Engineer: The target is a DUF1854 domain-containing protein from Verrucomicrobiota.

Target sequence: MDQTISLYRDAWGQLMMEQEGKHSHVFLKPCFPWSEPERHLSLRDKEGVELAVVENLNDLDEESREAANAELKQARFCFEITGIESVERDFELRVWKVRTSEGPRRFLTHLDTWPLKLPGGVLILRDLAGDLYRVSDPDKLDKKSGKLFWAFRD

Starting minibinder: SRARRRRIAELRARLQDLDDRLYVLRRLYNEAVRRHGAGSPEAQALQRQIDEVSAEFRRVLAEYEAAAR

Predicted complex (target, then binder):
């Protein structure tokens, strides 16, 4: 990637990227938010097309770092699923309605998203927003939840 | 090239899955330490898993960074 990238906020607060005289509205997403939160920062347009990658936050000038940091302060969460109310298809997405230790939640995944399996039978889903949903012990789900989740095990 | 971009995308997807695994494993480790202590078999098993996934993350990250150069 070309290293002559400038980031700024426009008058409306949108994150803008300037590169070789071209100005684009961009959305910033760390590729590995847990392990490498300040490296490999993806800059994408509104259609999700990656326009550039900032290899390290420290490669940017001060103004660009300040613009990027505001975007990077968003919290990401991991929720413990304690029950499943429904799992339904809605066009090209899967809609999950679940009970969590922090209350009921609704989240979306792509149809081809499948749980990641950890040793000990723990399962993880990542939703479209990048939040994680954990089933620590699928065998302890109630009967309805177990039936709904059965197709996603193994 | 197109092949280079495809390889970069594949490595990135694998790294993202490893990153998710590490995050959850670290939370499970902290829970095990609170419940059973740091020296417990539960905490030690999770620490070994973290070490294994972390080593894989670093190995794949090196490939990703080399491909992106």
């Amino acid at each position: 990637m070309d290293q002559t990238i400038s980031l700024y906020r426009d008058a409306w607060g949108q994150l803008m990227m300037e590169q070789e005289g071209k100005h684009s509205h961009v959305f910033l997403k760390p590729c590995f938010p847990w392990s490498e939160p300040e490296r490999h920062l993806s800059l994408r347009d509104k259609e999700g097309v990656e326009l550039a990658v900032v290899e390290n936050l420290n490669d940017l000038d001060e103004e660009s770092r300040e613009a990027a940091n505001a975007e990077l302060k968003q919290a990401r969460f991991c929720f413990e699923i304690t029950g499943i109310e429904s799992v339904e298809r809605d066009f090209e997405l899967r809609v999950w309605k679940v009970r969590t230790s922090e209350g009921p939640r609704r989240f979306l995944t792509h149809l081809d998203t499948w749980p990641l399996k950890l040793p000990g039978g723990v399962l993880i889903l990542r939703d479209l927003a990048g939040d994680l949903y954990r089933v620590s012990d699928p065998d302890k789900l109630d009967k309805k939840s177990g039936k709904l989740f059965w197709a996603f095990r193994d | 090239s197109r092949a280079r971009r495809r390889r970069i995308a594949e490595l990135r997807a694998r790294l993202q899955d490893l990153d998710d695994r590490l995050y959850v494993l670290r939370r499970l480790y902290n829970e095990a330490v609170r419940r059973h202590g740091a020296g417990s078999p539960e905490a030690q098993a999770l620490q070994r898993q973290i070490d294994e996934v972390s080593a894989e993350f670093r190995r794949v990250l090196a490939e990703y960074e080399a491909a992106a150069r």

Analyst: Every structure and binding effect here is a computed estimate, and none is a measurement.

Engineer: Does R12->S do anything to binding at all?

Analyst: Yes, it is predicted to weaken it greatly. R12, on the binder's first helix, lies against target C31 and F32 and forms a salt bridge with target E50, despite the like charge of target R44 nearby. Serine has neither the reach nor the charge, which may be why the variant finds no reliable placement.

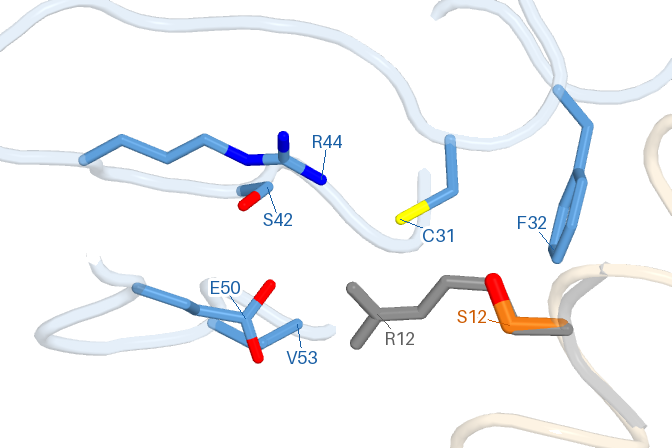
R12->S laid onto the earlier pose near target C31, F32, R44 and E50, with the old side chain gray, the new one orange and target residues blue. Only one of the repeated predictions is pictured each time, with dashes for its possible hydrogen bonds; the text follows the consensus of the predictions, so the two can differ.

Engineer: What happens to binding in the L22->Q/L28->F variant?

Analyst: It is expected to go down. On the first helix, L22 only grazes target S35, while L28 rests on target V122. The variant's position is uncertain, so I can't separate the added polarity at 22 from the added bulk at 28.

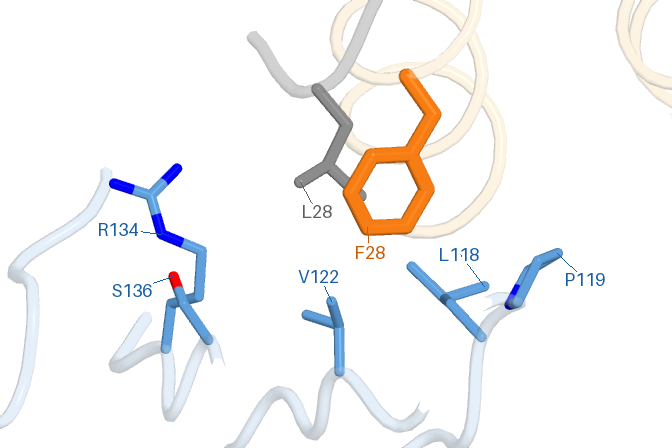
L28->F with target L118, P119, V122 and R134.

Engineer: Should L25->A bind worse than the working design?

Analyst: Yes, far worse by prediction. Binder L25 makes a hydrophobic contact from the first helix to target L118. Alanine is probably too short to cover that strand residue, and no dependable binding arrangement emerges.

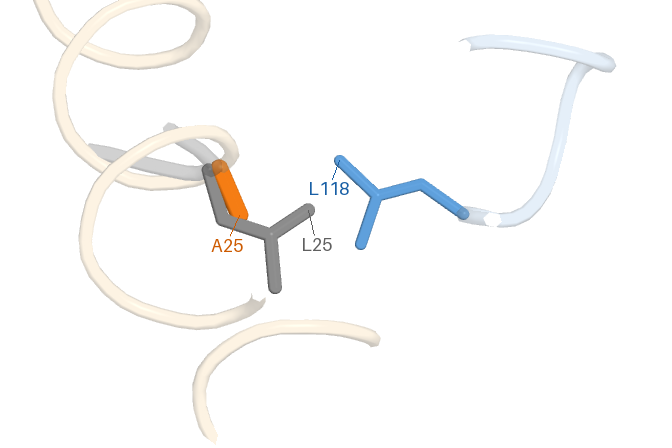
L25->A laid onto the earlier pose beside target L118.

Engineer: Where does D20->N/F57->Y stand relative to the working design?

Analyst: Behind it in predicted binding, with its docking unresolved. D20, on the first helix, hydrogen-bonds to target W34, touches target L132 and pairs with target R126. F57, on the second, sits against the target's loop at F32, S35 and E36. Asparagine removes the salt bridge's negative charge and tyrosine adds a hydroxyl to accommodate, so either could be responsible.

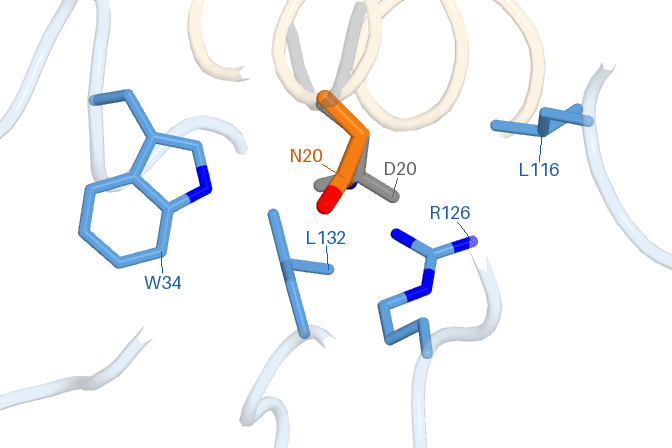
D20->N laid onto the earlier pose among target W34, L116, R126 and L132.

Engineer: Does E31->Q improve binding, or is it a liability?

Analyst: It is a large predicted liability. E31, late in the binder's first helix, forms a salt bridge with target R134. Glutamine is nearly the same shape but neutral, and the variant has no well-defined fit, suggesting that the charge itself matters.

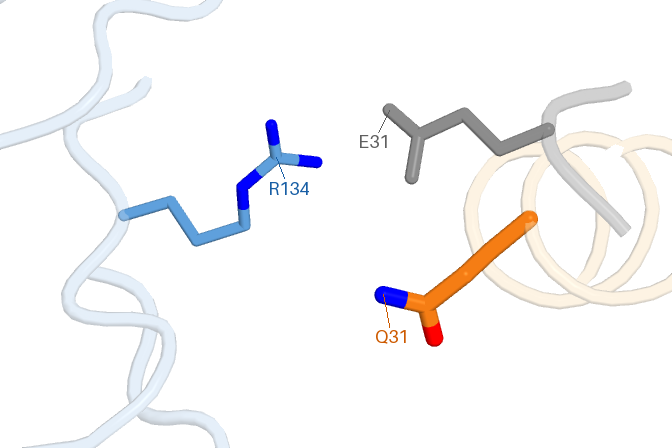
E31->Q beside target R134.

Engineer: Is binding worse or better with Q16->Y/D17->I?

Analyst: Much worse, as modelled. On the first helix, Q16 hydrogen-bonds to the backbone of target C31 and touches target F32, while D17 meets target L116 and pairs with target R126. The mutations remove both the amide and the acid behind those polar contacts. With the complex unresolved, I can't divide the blame.

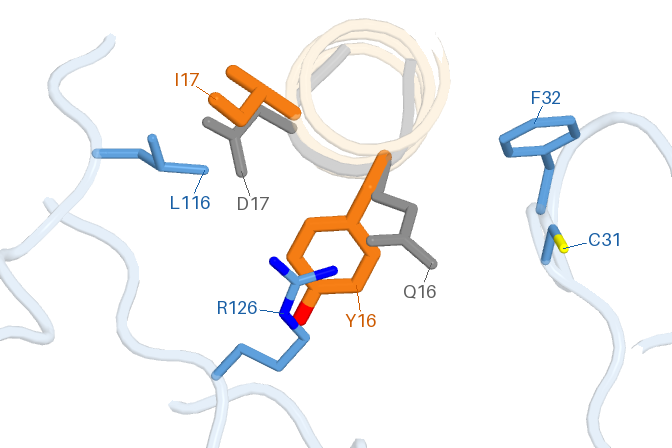
Q16->Y/D17->I laid onto the earlier pose near target C31, F32, L116 and R126.

Engineer: Does L61->F have any effect on binding?

Analyst: Yes, it is expected to weaken it. L61, on the binder's second helix, leans against target E36. A rigid aromatic ring may suit that acidic loop residue less well, though the variant's placement is too uncertain to show a clash.

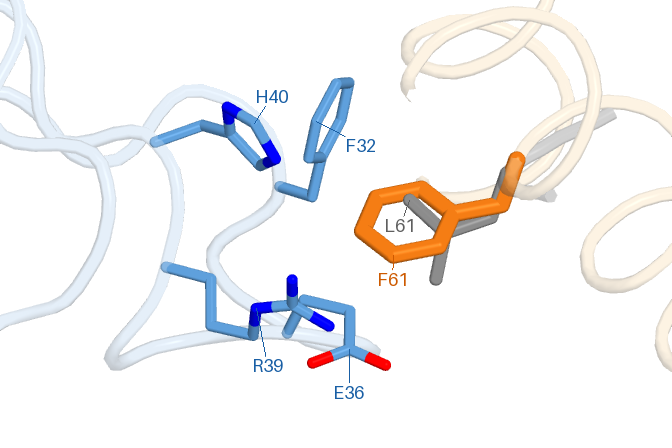
L61->F with target F32, E36, R39 and H40.

Engineer: What happens with R12->F/E65->L?

Analyst: Predicted binding falls steeply, and no convincing complex forms. Besides binder R12's pairing with target E50, this removes the acid of E65, on the second helix, which pairs with target R39 and hydrogen-bonds to target H40. Hydrophobic side chains can't make those bonds. Both replacements for R12 fit a need for its charge, although E65->L may contribute here.

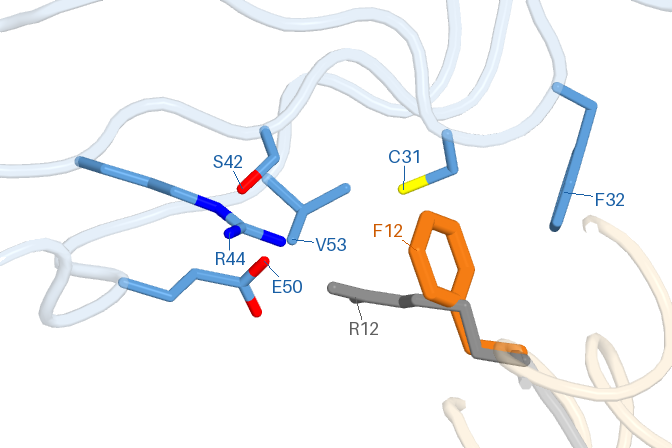
R12->F laid onto the earlier pose near target C31, F32, R44 and E50.

Engineer: Should we expect D20->N/Y23->W to bind worse than the working design?

Analyst: Yes, the computed result is much worse, with no settled orientation. Binder Y23, a turn along from D20, lies against target W34, C78 and L132. Tryptophan may be too large there, but the charge facing target R126 goes too. Both variants carrying D20->N lose ground, though neither isolates it.

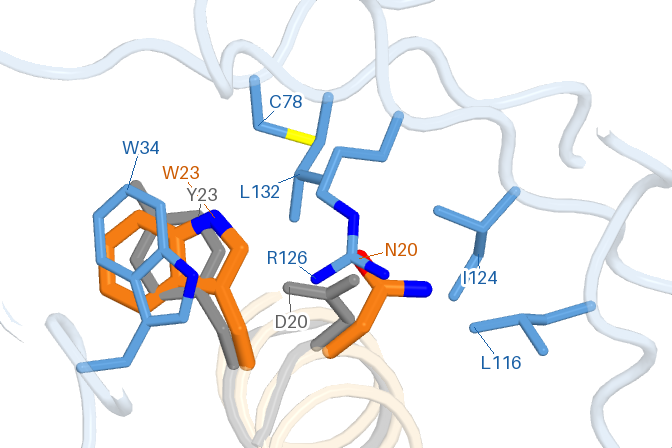
D20->N/Y23->W laid onto the earlier pose near target W34, C78, R126 and L132.

Engineer: How does V24->Y/L28->E compare with the working design?

Analyst: It is far behind in predicted binding. These first-helix residues cover a hydrophobic patch on the target's strands, V24 meeting L118 and I124, and L28 meeting V122. Tyrosine could crowd the patch and glutamate would bring charge to it, but there is no trustworthy structure to tell which matters.

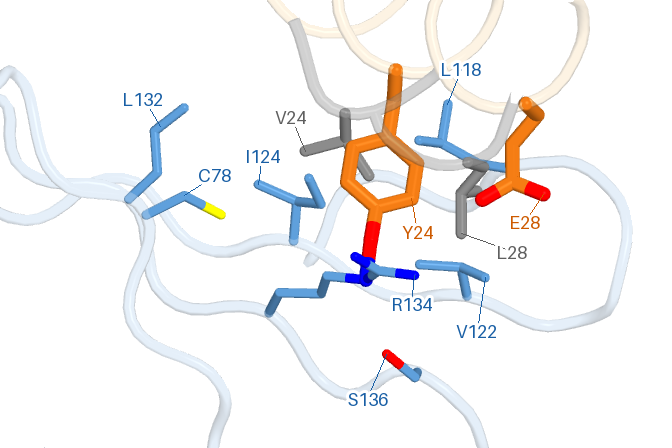
V24->Y/L28->E with target L118, V122, I124 and R134.

Engineer: Is R21->Q/Y23->H an improvement or a liability?

Analyst: A large predicted improvement, and it becomes the working design. On the first helix, Q21 touches target L118 as the arginine does. H23 keeps target W34 and L132 but gives up target C78. The contacts don't explain the gain. A smaller ring, or less positive charge facing a surface bearing arginines, could help, but neither mutation can be credited alone.

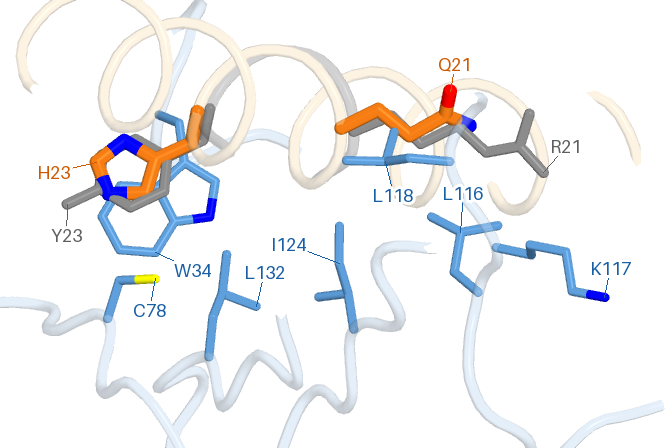
R21->Q/Y23->H with target W34, C78, L118 and L132.

Engineer: Is binding worse or better with D17->Y/Y64->L?

Analyst: It is predicted to be much worse. Binder D17 again loses the charge that pairs with target R126. Y64, on the second helix, loses the ring that lies against target F32 and H40. Either loss could explain why the binder can't be placed reliably.

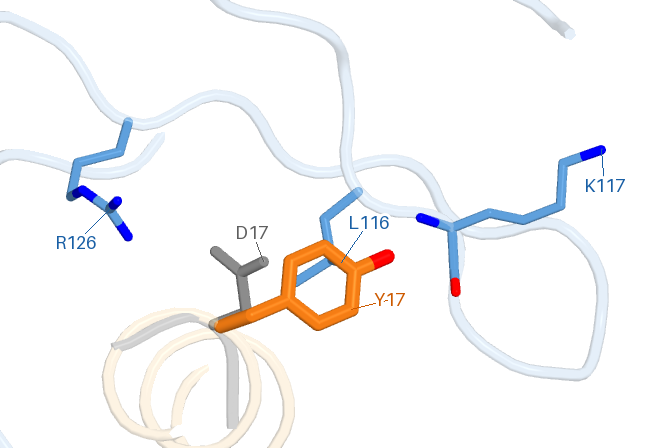
D17->Y laid onto the earlier pose near target L116, K117 and R126.

Engineer: Does D19->E/H23->Y change binding at all?

Analyst: Yes, modelled binding weakens sharply and the docking becomes doubtful. D19, on the first helix, nestles against the target's loop, hydrogen-bonding to the backbone of W34 and S35 and to the S35 side chain. Glutamate's extra carbon could spoil that geometry. Binder H23, against target W34 and L132, also reverts to tyrosine, so this doesn't isolate either position.

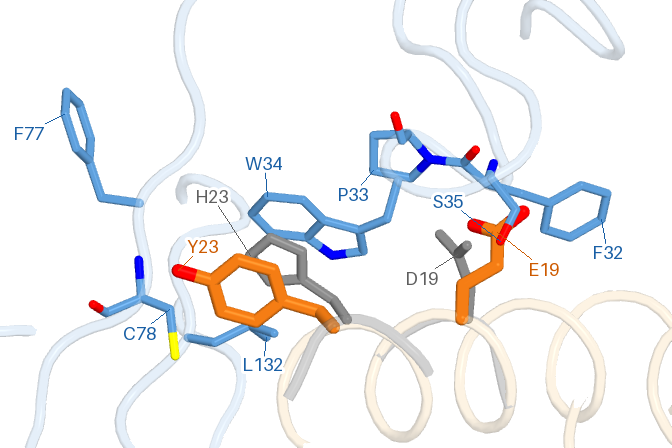
D19->E/H23->Y laid onto the earlier pose near target F32, W34, S35 and L132.

Engineer: What happens to binding with L28->Q/F57->Y?

Analyst: It is expected to drop a long way, without a clear bound arrangement. Binder L28 now only brushes target L118, V122 and R134, while binder F57 still lies against target F32, S35 and E36. Both replacements add polarity, which may be unwelcome. Every variant changing either position fares worse, but each carries another mutation too.

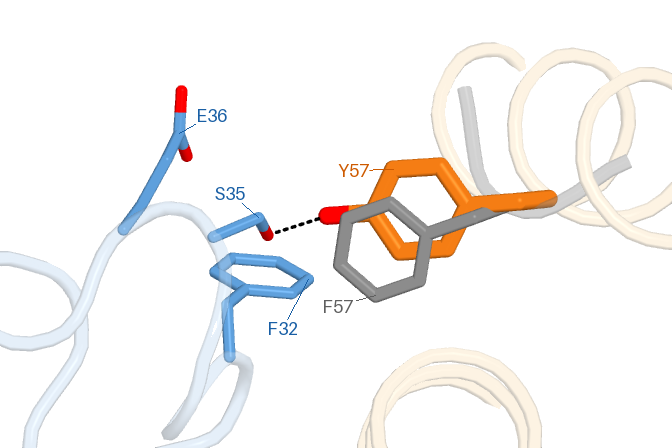
F57->Y with target F32, S35 and E36.

Engineer: Should R27->Q bind worse than the working design?

Analyst: No, it is predicted to bind better, so it joins Q21 and H23 in the working design. R27, on the first helix, touches target C78 and hydrogen-bonds to its backbone, but sits near positively charged target R134. Q27 still touches C78 and gains a hydrogen bond to R134. Relieving the repulsion and adding that bond plausibly outweigh losing the backbone bond and binder H23's contact with target L132.

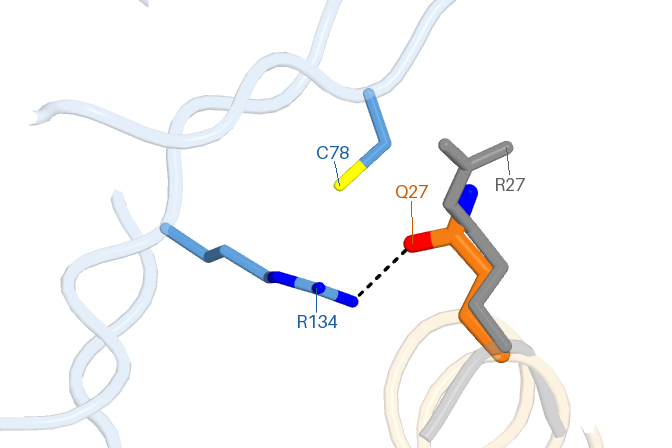
R27->Q with target C78 and R134.

Engineer: Where does Y64->H stand against the working design?

Analyst: Far behind, by prediction. Binder Y64 rests on target F32 and H40, whereas histidine keeps no lasting contact with the target. Neighboring binder E65 also loses its hydrogen bond and packing with H40. The larger ring seems to hold this end of the second helix against the target's loop.

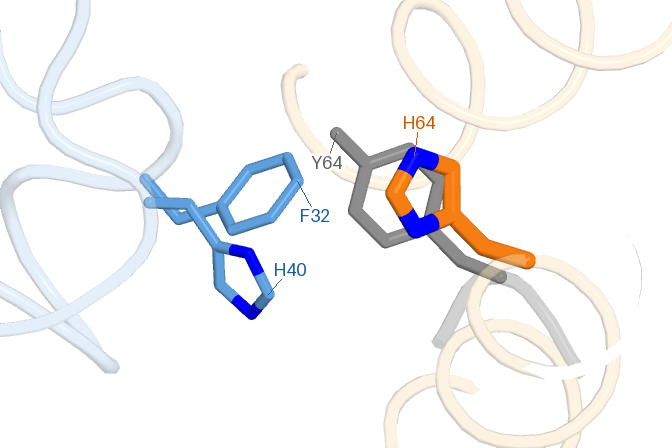
Y64->H with target F32 and H40.

Engineer: Does L15->F help binding or hurt it?

Analyst: It is predicted to hurt badly, leaving the binding position uncertain. L15, on the first helix, touches target F32, which binder R12, Q16, D19, F57 and Y64 also surround. There may simply be no room for another ring.

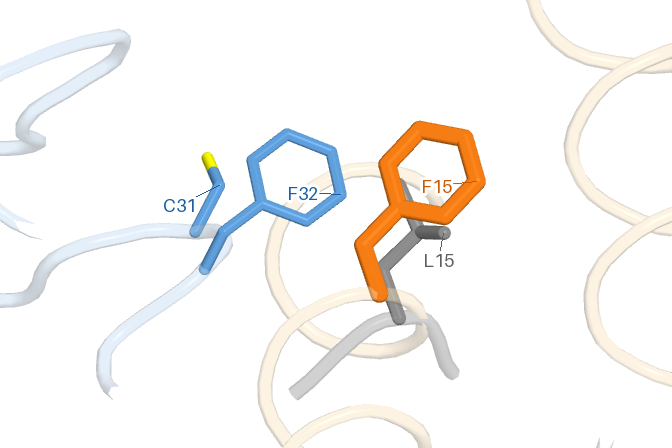
L15->F with target C31 and F32.

Engineer: Which design is best overall, and what does this target want?

Analyst: The best carries R21->Q/Y23->H/R27->Q. It is predicted to bind far better than the start, with a confidently modelled interface.

Final sequence: SRARRRRIAELRARLQDLDDQLHVLRQLYNEAVRRHGAGSPEAQALQRQIDEVSAEFRRVLAEYEAAAR

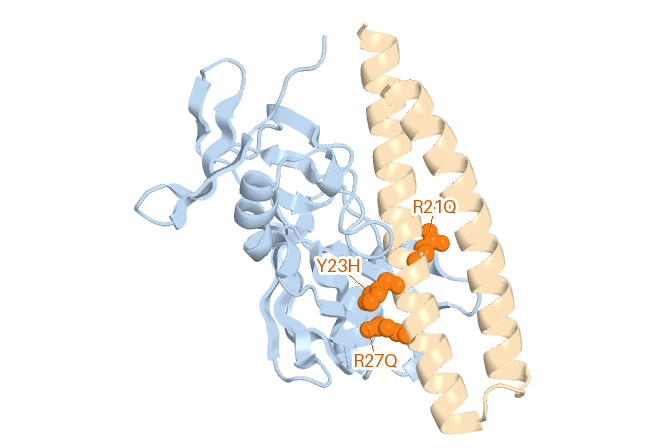
The whole final complex, with the target pale blue, the binder pale orange and side chains that differ from the start as orange spheres.

Analyst: The predictions favor a close fit around target F32, with binder L15, F57 and Y64, and aliphatic cover for the target's strands from binder V24, L25 and L28. They favor keeping binder R12 opposite target E50 and binder E31 opposite target R134. Binder D17 and D20 pair with target R126, binder E65 pairs with target R39, and binder Q16 and D19 bond to the target's loop backbone, though the evidence for these, as for V24, L28 and F57, comes from paired mutations.

They also favor neutral, hydrogen-bonding glutamine at binder position 27, and glutamine at 21 together with histidine at 23. They argue against removing salt-bridge charges, shrinking binder L25 or Y64, putting phenylalanine at binder position 15 or 61, and placing a positive side chain beside target R134.